Edits to a nanobody against a phosphomevalonate dehydratase small subunit-like domain-containing protein

Target sequence: MKMKGRIVNGGNASGQAVVLDVPFSFIGDFDPNSGKITIPNHSMFGQSIAGRILVCPTGKGGTIAPFIAYEAMKKGNAPAAILCREADPILCESALAIDIPMLDSFDEDLYGMIENGQSVSIENDDVSVNE

Starting nanobody, with residues numbered sequentially along the chain: QVQLQESGGGLVQAGGSLRLSCAASGRTFSIWAVGWFRQAPGKEREFVATIVSRNGNTYYTDSVKGRFTISRDNAKNTVYLQMNSLKPDDTAVYYCAATEDEEADTIYAEEYSYWGQGTQVTVSS

Modelled complex:
């Protein structure tokens, strides 16, 4: 299955999807020392996004988020890419700070196309989803 | 409602160390983040460090990185600021602050709803 998104930060990446149904912040929803999701009472709690494709509706939080993402990258715990419905400026800054692909505003419903654990490949504005 | 009380300030020679404490009471379970700010005479209050309650993530202003450490003891509802390698430029009244707002940008003082009374730190040369 394929879709096209708007390039927020360009590049190529591949990995398994980690799919969140709530806005994401590197500040409160993520531990840079382990790469794990820290959202309480969420099905993805404790799931690592290190080297994986983070899927979320949008970002949230304040201006320290890019620095937290950068610390994660230095430890090998950053995601490989971010796909979202609508980019948040802070999440954009985080993706730029760690230089990973980020796309939003897809031509298909992102959540109808990608399920948690699926293999995802990103090549510029093209996203391919495999079983 | 949250109340905050700082302690641990004092006079110290340059190169010395102090540990500030910020004891929280009241509805402490609702605290999203704690920040330390400082204000020197004739200057505006400036951000020093912050810690997020949920996961312990921290951030520091550039001038204190590597010298100051913010930490938390959840059992005591207390946040600490360990200040090492103190310089005369660190002389200020230090305030702890708390916010319950998950959307707060924790480096800005106006994002915090609860404030302590402050503790004086004086670093002599």
């Amino acid at each position: 299955m394929k879709m096209k998104g708007r390039i927020v930060n360009g590049g190529n990446a591949s990995g398994q999807a980690v799919v969140l149904d709530v806005p994401f912040s590197f500040i409160g929803d993520f531990d840079p020392n382990s790469g794990k999701i820290t959202i309480p009472n969420h099905s993805m709690f404790g799931q690592s996004i290190a080297g994986r494709i983070l899927v979320c509706p949008t970002g949230k939080g304040g201006t320290i988020a890019p620095f937290i993402a950068y610390e994660a990258m230095k430890k090998g715990n950053a995601p490989a890419a971010i796909l979202c419905r609508e980019a948040d400026p802070i999440l954009c800054e985080s993706a730029l700070a760690i230089d990973i692909p980020m796309l939003d505003s897809f031509d298909e419903d992102l959540y109808g196309m990608i399920e948690n654990g699926q293999s995802v490949s990103i090549e510029n504005d093209d996203v391919s989803v495999n079983e | 409602q949250v109340q905050l009380q700082e302690s641990g300030g004092g006079l110290v020679q340059a190169g010395g160390s102090l540990r500030l404490s910020c004891a929280a009471s009241g509805r402490t379970f609702s605290i999203w983040a704690v920040g330390w700010f400082r204000q020197a005479p004739g200057k505006e209050r400036e951000f020093v460090a912050t810690i997020v309650s949920r996961n312990g993530n921290t951030y520091y202003t550039d001038s204190v990185k590597g010298r100051f450490t913010i930490s938390r003891d959840n059992a005591k509802n207390t946040v600490y600021l360990q200040m090492n390698s103190l310089k005369p430029d660190d002389t200020a009244v230090y305030y702890c602050a708390a916010t319950e707002d998950e959307e707060a940008d924790t480096i800005y003082a106006e994002e915090y709803s609860y404030w302590g009374q402050g503790t004086q730190v004086t670093v002599s040369s």

All structures and binding outcomes here are predictions, with no experiment behind them.

The first variant, Val52Phe + Asp105Thr, is predicted to bind far more weakly than the starting design, the initial baseline. The nanobody no longer docks reliably. Its Val52, in CDR2, only grazes target Ile27, whereas Asp105, in CDR3, lies against target Gly62 and Thr63 and hydrogen bonds to the Thr63 backbone and side chain. Shorter, uncharged threonine may fail to make those bonds, though the bulky phenylalanine could also contribute.

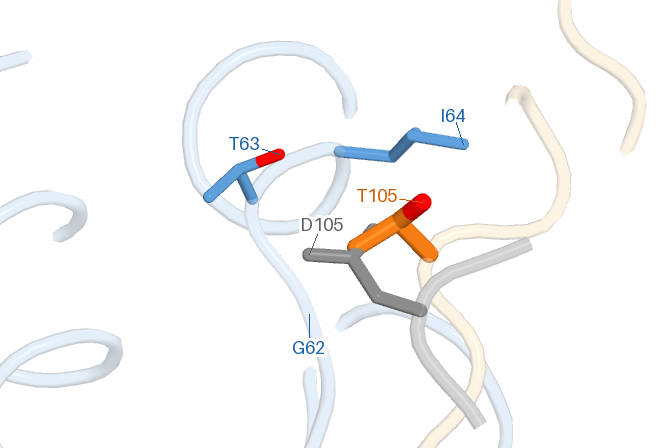
Asp105Thr near target Gly62, Thr63 and Ile64, with the old side chain gray, the new one orange and target residues blue. Here and below, any dashes link polar atoms that lie close in one sampled model; a bond that most other predictions lack is treated as absent in the text.

With Trp32Tyr + Glu103Asp, predicted binding goes up. In CDR1, tyrosine rests on target Gly28 as tryptophan did. In CDR3, Glu103 only skims target Lys60 and Gly61, but the shorter aspartate hydrogen bonds to the Gly61 backbone. That bond is a plausible source of the gain, although the edits are not separated. Both enter the baseline.

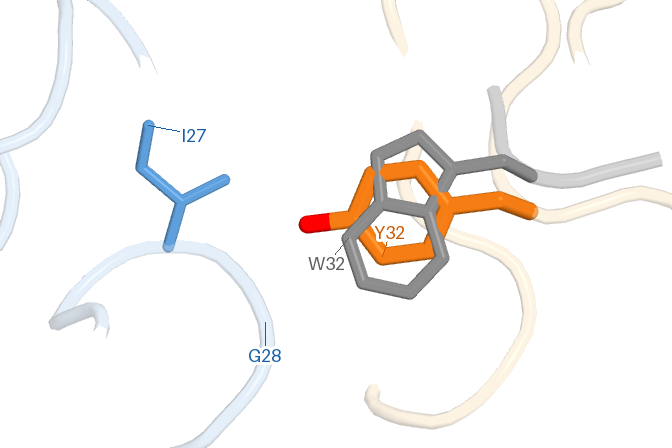
Trp32Tyr beside target Ile27 and Gly28.

Carrying Thr58Tyr + Tyr59Trp, the nanobody is expected to outperform the baseline. CDR2 position 58 stays peripheral, brushing target Ile68. Tryptophan at 59 covers target Ile64 and Phe67 as tyrosine did, and its larger ring may better suit this hydrophobic helix surface. The nanobody's Ile107, in CDR3, also settles against target Thr63 and Ile64. Both edits are carried forward.

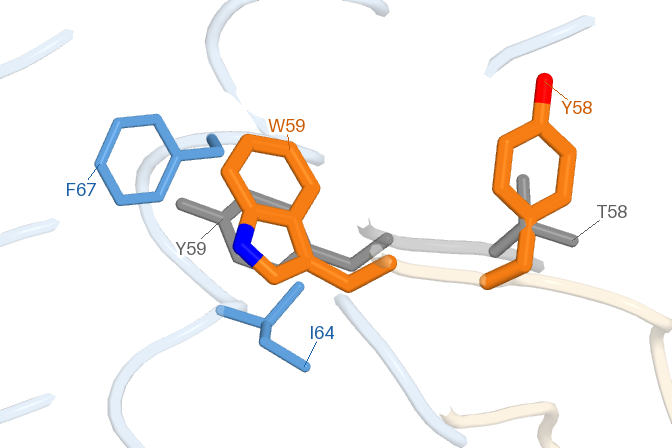
Tyr59Trp and Thr58Tyr with target Ile64 and Phe67.

Under Tyr58Gly + Asp103Gly, the modelled interaction is disfavoured. Position 58 remains marginal, but Gly103 gives up the aspartate's packing on target Lys60 and its bond to the Gly61 backbone. The nanobody's Ile107 also loses its packing. The missing bond may explain the decline, and two glycines could loosen the loops. The baseline stands.

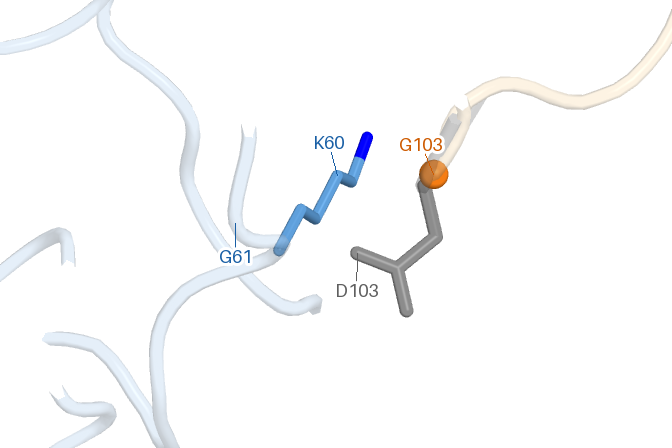
Asp103Gly beside target Lys60 and Gly61.

Tyr32Ile + Asn57Val is predicted to reduce affinity sharply, and no dependable complex emerges. In the baseline, CDR2 Asn57 hydrogen bonds to the backbone of target Ile27 and Phe30, which a valine side chain cannot do. Isoleucine also removes the flat ring lying on target Gly28, so either loss could matter.

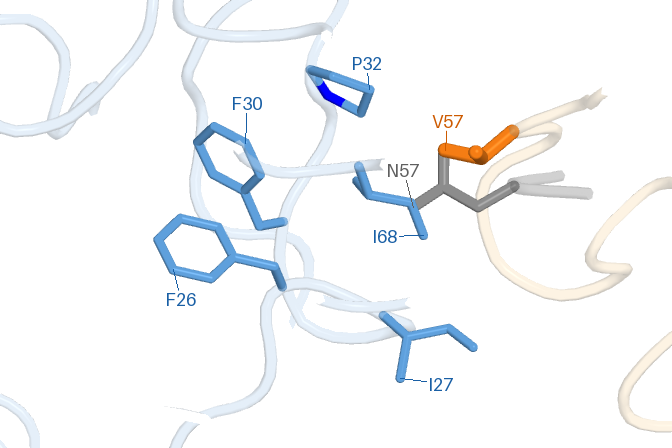
Asn57Val among target Phe26, Ile27, Phe30, Pro32 and Ile68.

Thr106Leu + Ile107Phe leaves predicted binding about as it is. Leucine at CDR3 position 106 sits at the fringe of target Ile27 and Ile64, as threonine does. Phe107 keeps the packing on target Ile64 but not on Thr63. This edge seems to tolerate larger hydrophobic groups without rewarding them, and neither edit is kept.

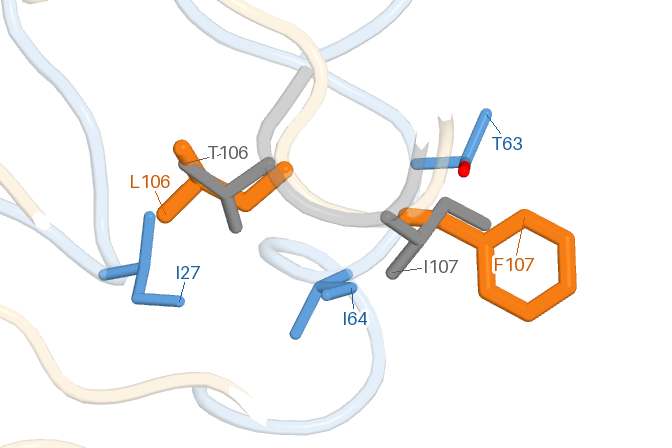
Ile107Phe and Thr106Leu near target Ile27, Thr63 and Ile64.

Computed binding goes down with Arg54Gly + Trp59Tyr. CDR2 Arg54 forms a salt bridge with target Asp29, bonds to the Gly28 backbone and leans on Pro40, though it lies near the like charge of Lys60. Glycine makes no lasting contact. Tyr59 still covers target Ile64 and Phe67, while the nanobody's Ile107 leaves Thr63. The arginine is the more obvious loss, but the smaller ring may share the cost.

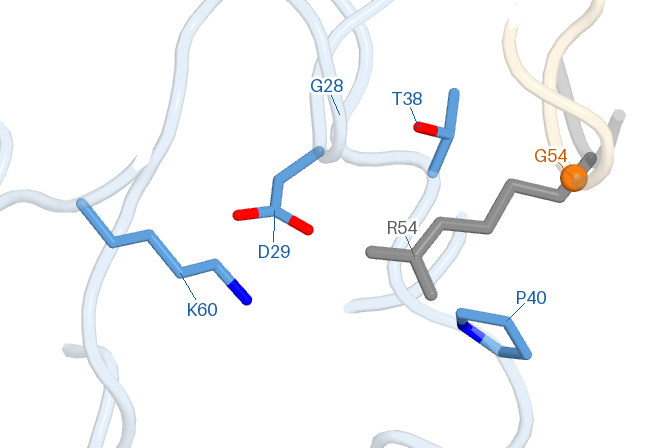
Arg54Gly with target Gly28, Asp29, Thr38, Pro40 and Lys60.

A nanobody carrying Asn57Lys + Asp105Ser is expected to fall far short of the baseline. Its placement on the target becomes uncertain. Both original residues bond to target backbone, Asn57 at Ile27 and Phe30 and Asp105 at Thr63. Lysine is probably too long, and serine too short, to reproduce that geometry.

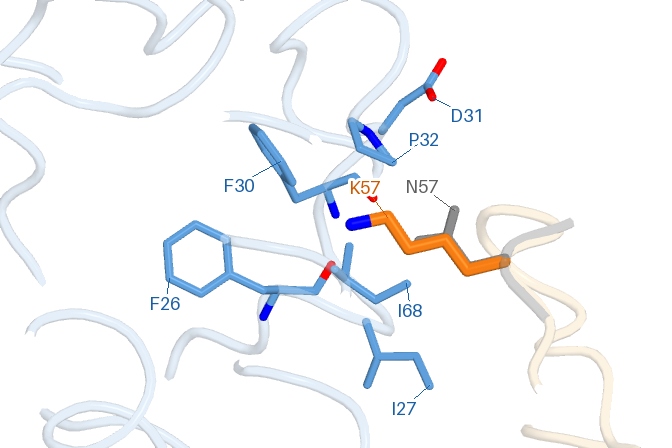
Asn57Lys, laid onto the baseline pose, near target Phe26, Ile27, Phe30 and Ile68.

Under Asn57Asp + Tyr58Pro, the predicted interaction is strongly disfavoured, with no settled binding mode. Aspartate has the shape of asparagine but lacks the amide NH2 that can donate hydrogen bonds to target backbone carbonyls. Tyr58 contributes little contact, yet proline could distort the nanobody backbone right beside Asn57 and Trp59.

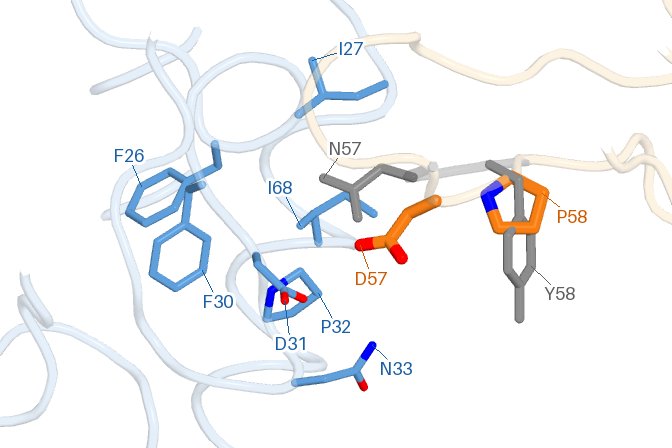
Asn57Asp and Tyr58Pro, laid onto the baseline pose, near target Ile27, Phe30, Pro32 and Ile68.

Asn55Lys + Asn57Ser is strongly affinity-reducing in the prediction, which yields no trustworthy complex. CDR2 Asn55 bonds to the backbone of target Ile27, Gly28 and Phe30, and both touches and hydrogen bonds to Thr38. With Asn57, it forms a compact polar network on one target loop. Lysine and serine can hydrogen bond, but presumably not at the same distances and angles.

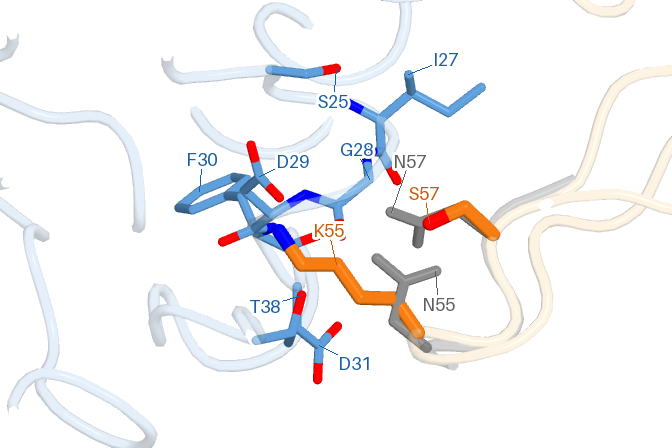
Asn55Lys and Asn57Ser, laid onto the baseline pose, near target Ile27, Gly28, Phe30 and Thr38.

The modelled effect of Tyr32Phe + Val52Phe is to weaken binding. Phe32 stays on target Gly28. Val52 packs on target Ile27 in this baseline, and phenylalanine reaches Ile64 as well. However, the nanobody's Arg54 trades its Gly28 backbone bond for simple packing, and Ile107 leaves target Thr63. Extra bulk at 52 may be displacing its neighbours.

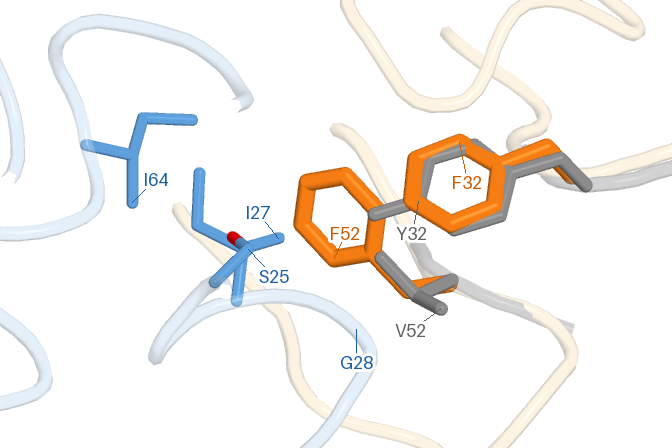
Tyr32Phe and Val52Phe with target Ser25, Ile27, Gly28 and Ile64.

With Val52Phe + Ile107Asp, predicted binding drops steeply. Phe52 touches target Ile27, and again the nanobody's Arg54 loses its bond to Gly28, which supports the idea of crowding. Asp107 loses contact with target Thr63 and sets a charge against hydrophobic Ile64, probably a costly place to shed water. The nanobody's Asp103 also stops packing on target Lys60.

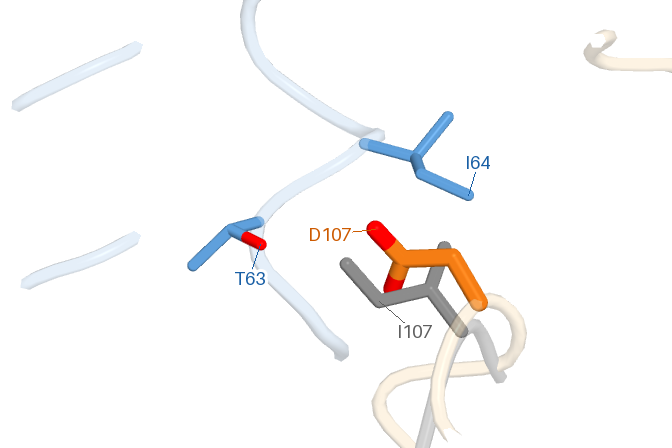
Ile107Asp beside target Thr63 and Ile64.

The variant carrying Asn57Phe + Trp59Leu is predicted to perform far below the baseline and cannot be placed with confidence. Phenylalanine has no polar group for the target backbone that Asn57 engages, and leucine offers less surface to target Ile64 and Phe67. Two neighbouring CDR2 contacts change at once, so their shares are unknown.

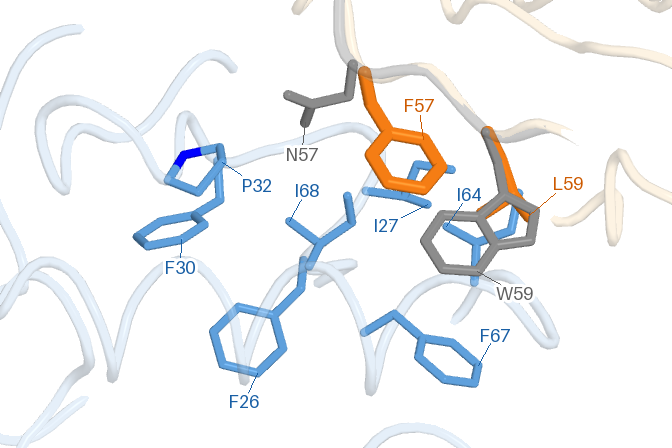
Asn57Phe and Trp59Leu, laid onto the baseline pose, near target Ile27, Phe30, Ile64 and Phe67.

Under Asn55His + Asp105Thr, the computed interaction is heavily disfavoured, and docking is again unreliable. Histidine is polar, but its ring may not fit where Asn55 meets the target loop backbone and Thr38. Threonine meanwhile removes the carboxylate that faces target Thr63.

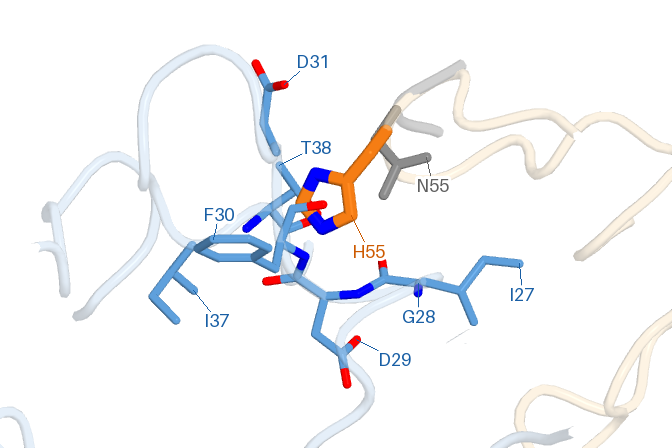
Asn55His, laid onto the baseline pose, near target Ile27, Gly28, Phe30 and Thr38.

Glu102Met + Asp105Ser is expected to lower affinity greatly. Here a complex still forms, so the losses can be seen. Ser105 touches target Gly62 but makes neither bond to Thr63. CDR3 Glu102 has a salt bridge with target Lys60, despite the nearby negative Asp29, whereas methionine only grazes the lysine. The unedited Asp103 also loses its hold on target Lys60 and Gly61, suggesting that the three acidic residues work together.

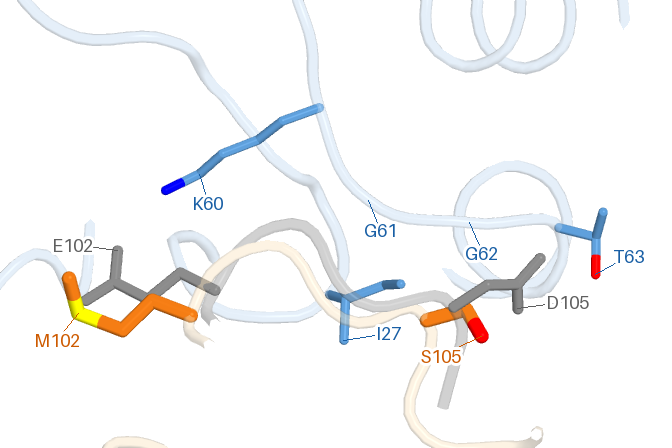
Asp105Ser and Glu102Met with target Lys60, Gly61, Gly62 and Thr63.

Asn57Asp + Tyr108Phe greatly weakens predicted binding and leaves no convincing pose. CDR3 Tyr108 has only glancing contact with target Thr63, and the edit removes just its hydroxyl. Suspicion therefore falls on Asp57, this time without a neighbouring proline. The target backbone at Ile27 and Phe30 appears to need the amide.

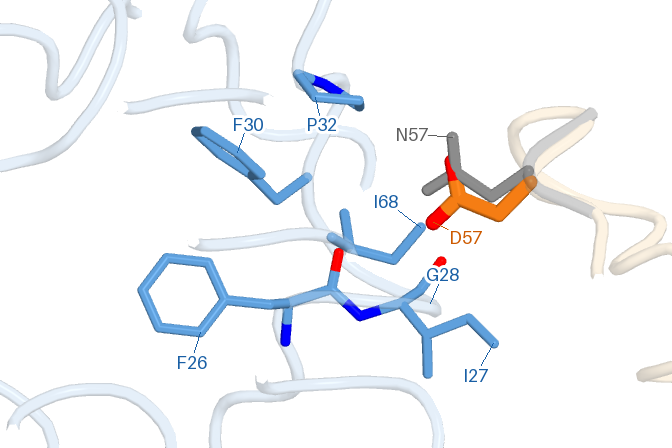
Asn57Asp, laid onto the baseline pose, near target Phe26, Ile27, Gly28 and Phe30.

With Tyr32Phe + Thr106Pro, modelled binding stays roughly level, and the baseline is retained. Phe32 still lies on target Gly28, so the hydroxyl seems dispensable, pointing to Val52Phe as the likelier burden in their earlier pairing. Pro106 packs on target Ile64 and the nanobody's Asn57 gains contact with Ile68, while Ile107 loses its packing. These changes may offset one another.

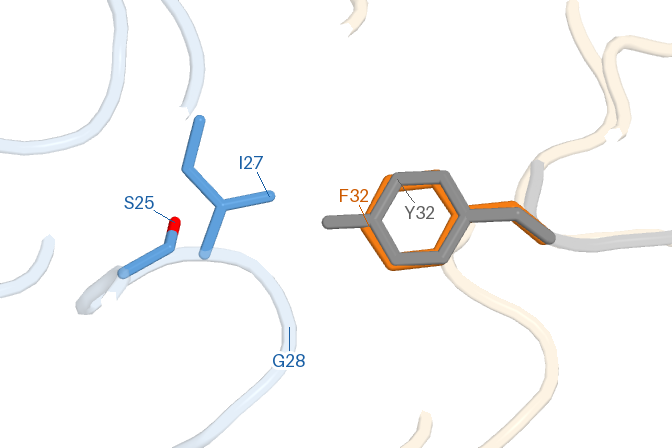
Tyr32Phe beside target Ser25, Ile27 and Gly28.

Carrying Asn57Arg + Asp105Asn, the nanobody is predicted to bind much worse than the baseline, with no well-defined position on the target. Arginine can donate hydrogen bonds but is probably too long for the place Asn57 occupies. Asparagine at 105 preserves size while giving up the charge and one acceptor oxygen, which may weaken the bonds to target Thr63.

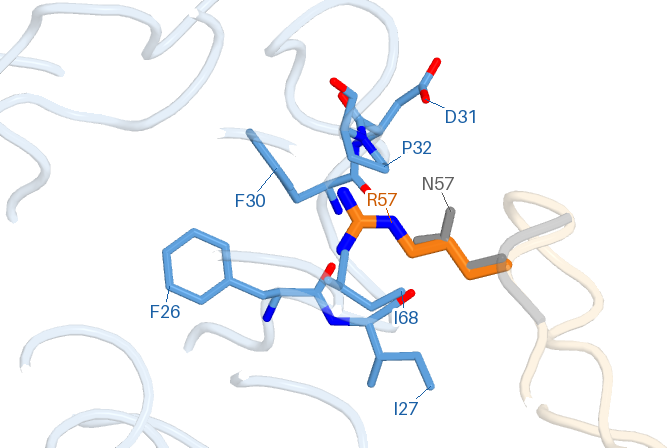
Asn57Arg, laid onto the baseline pose, near target Phe26, Ile27, Phe30 and Ile68.

The best design overall carries Trp32Tyr + Thr58Tyr + Tyr59Trp + Glu103Asp. It is predicted to bind better than the start, and its interface is modelled with confidence.

Final sequence: QVQLQESGGGLVQAGGSLRLSCAASGRTFSIYAVGWFRQAPGKEREFVATIVSRNGNYWYTDSVKGRFTISRDNAKNTVYLQMNSLKPDDTAVYYCAATEDEDADTIYAEEYSYWGQGTQVTVSS

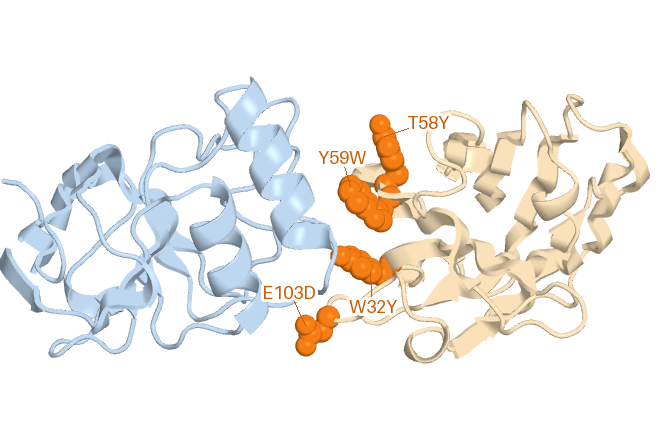
The final complex, with the target pale blue, the nanobody pale orange and side chains that differ from the start as orange spheres.

Against this target, the predictions favour short polar side chains matched to exposed loop backbone. The nanobody's Asn55 and Asn57 engage the target loop from Ile27 to Phe30, and Asp105 engages Thr63. Every variant altering one of these three fares far worse, though each carries a second edit. Charge complementarity appears to support them, with nanobody Arg54 facing target Asp29, and Glu102 and Asp103 facing target Lys60 and Gly61.

Around these polar contacts, the predictions favour a large aromatic residue at nanobody position 59 over target Ile64 and Phe67, a ring at 32 over Gly28, compact valine at 52 and a hydrophobic residue at 107. Position 106 looks permissive, and 58 makes little direct contact. The changes to avoid are bulk at 52, charge at 107, removal of side chains at 54 or 103, and even conservative-looking replacements at 55, 57 or 105.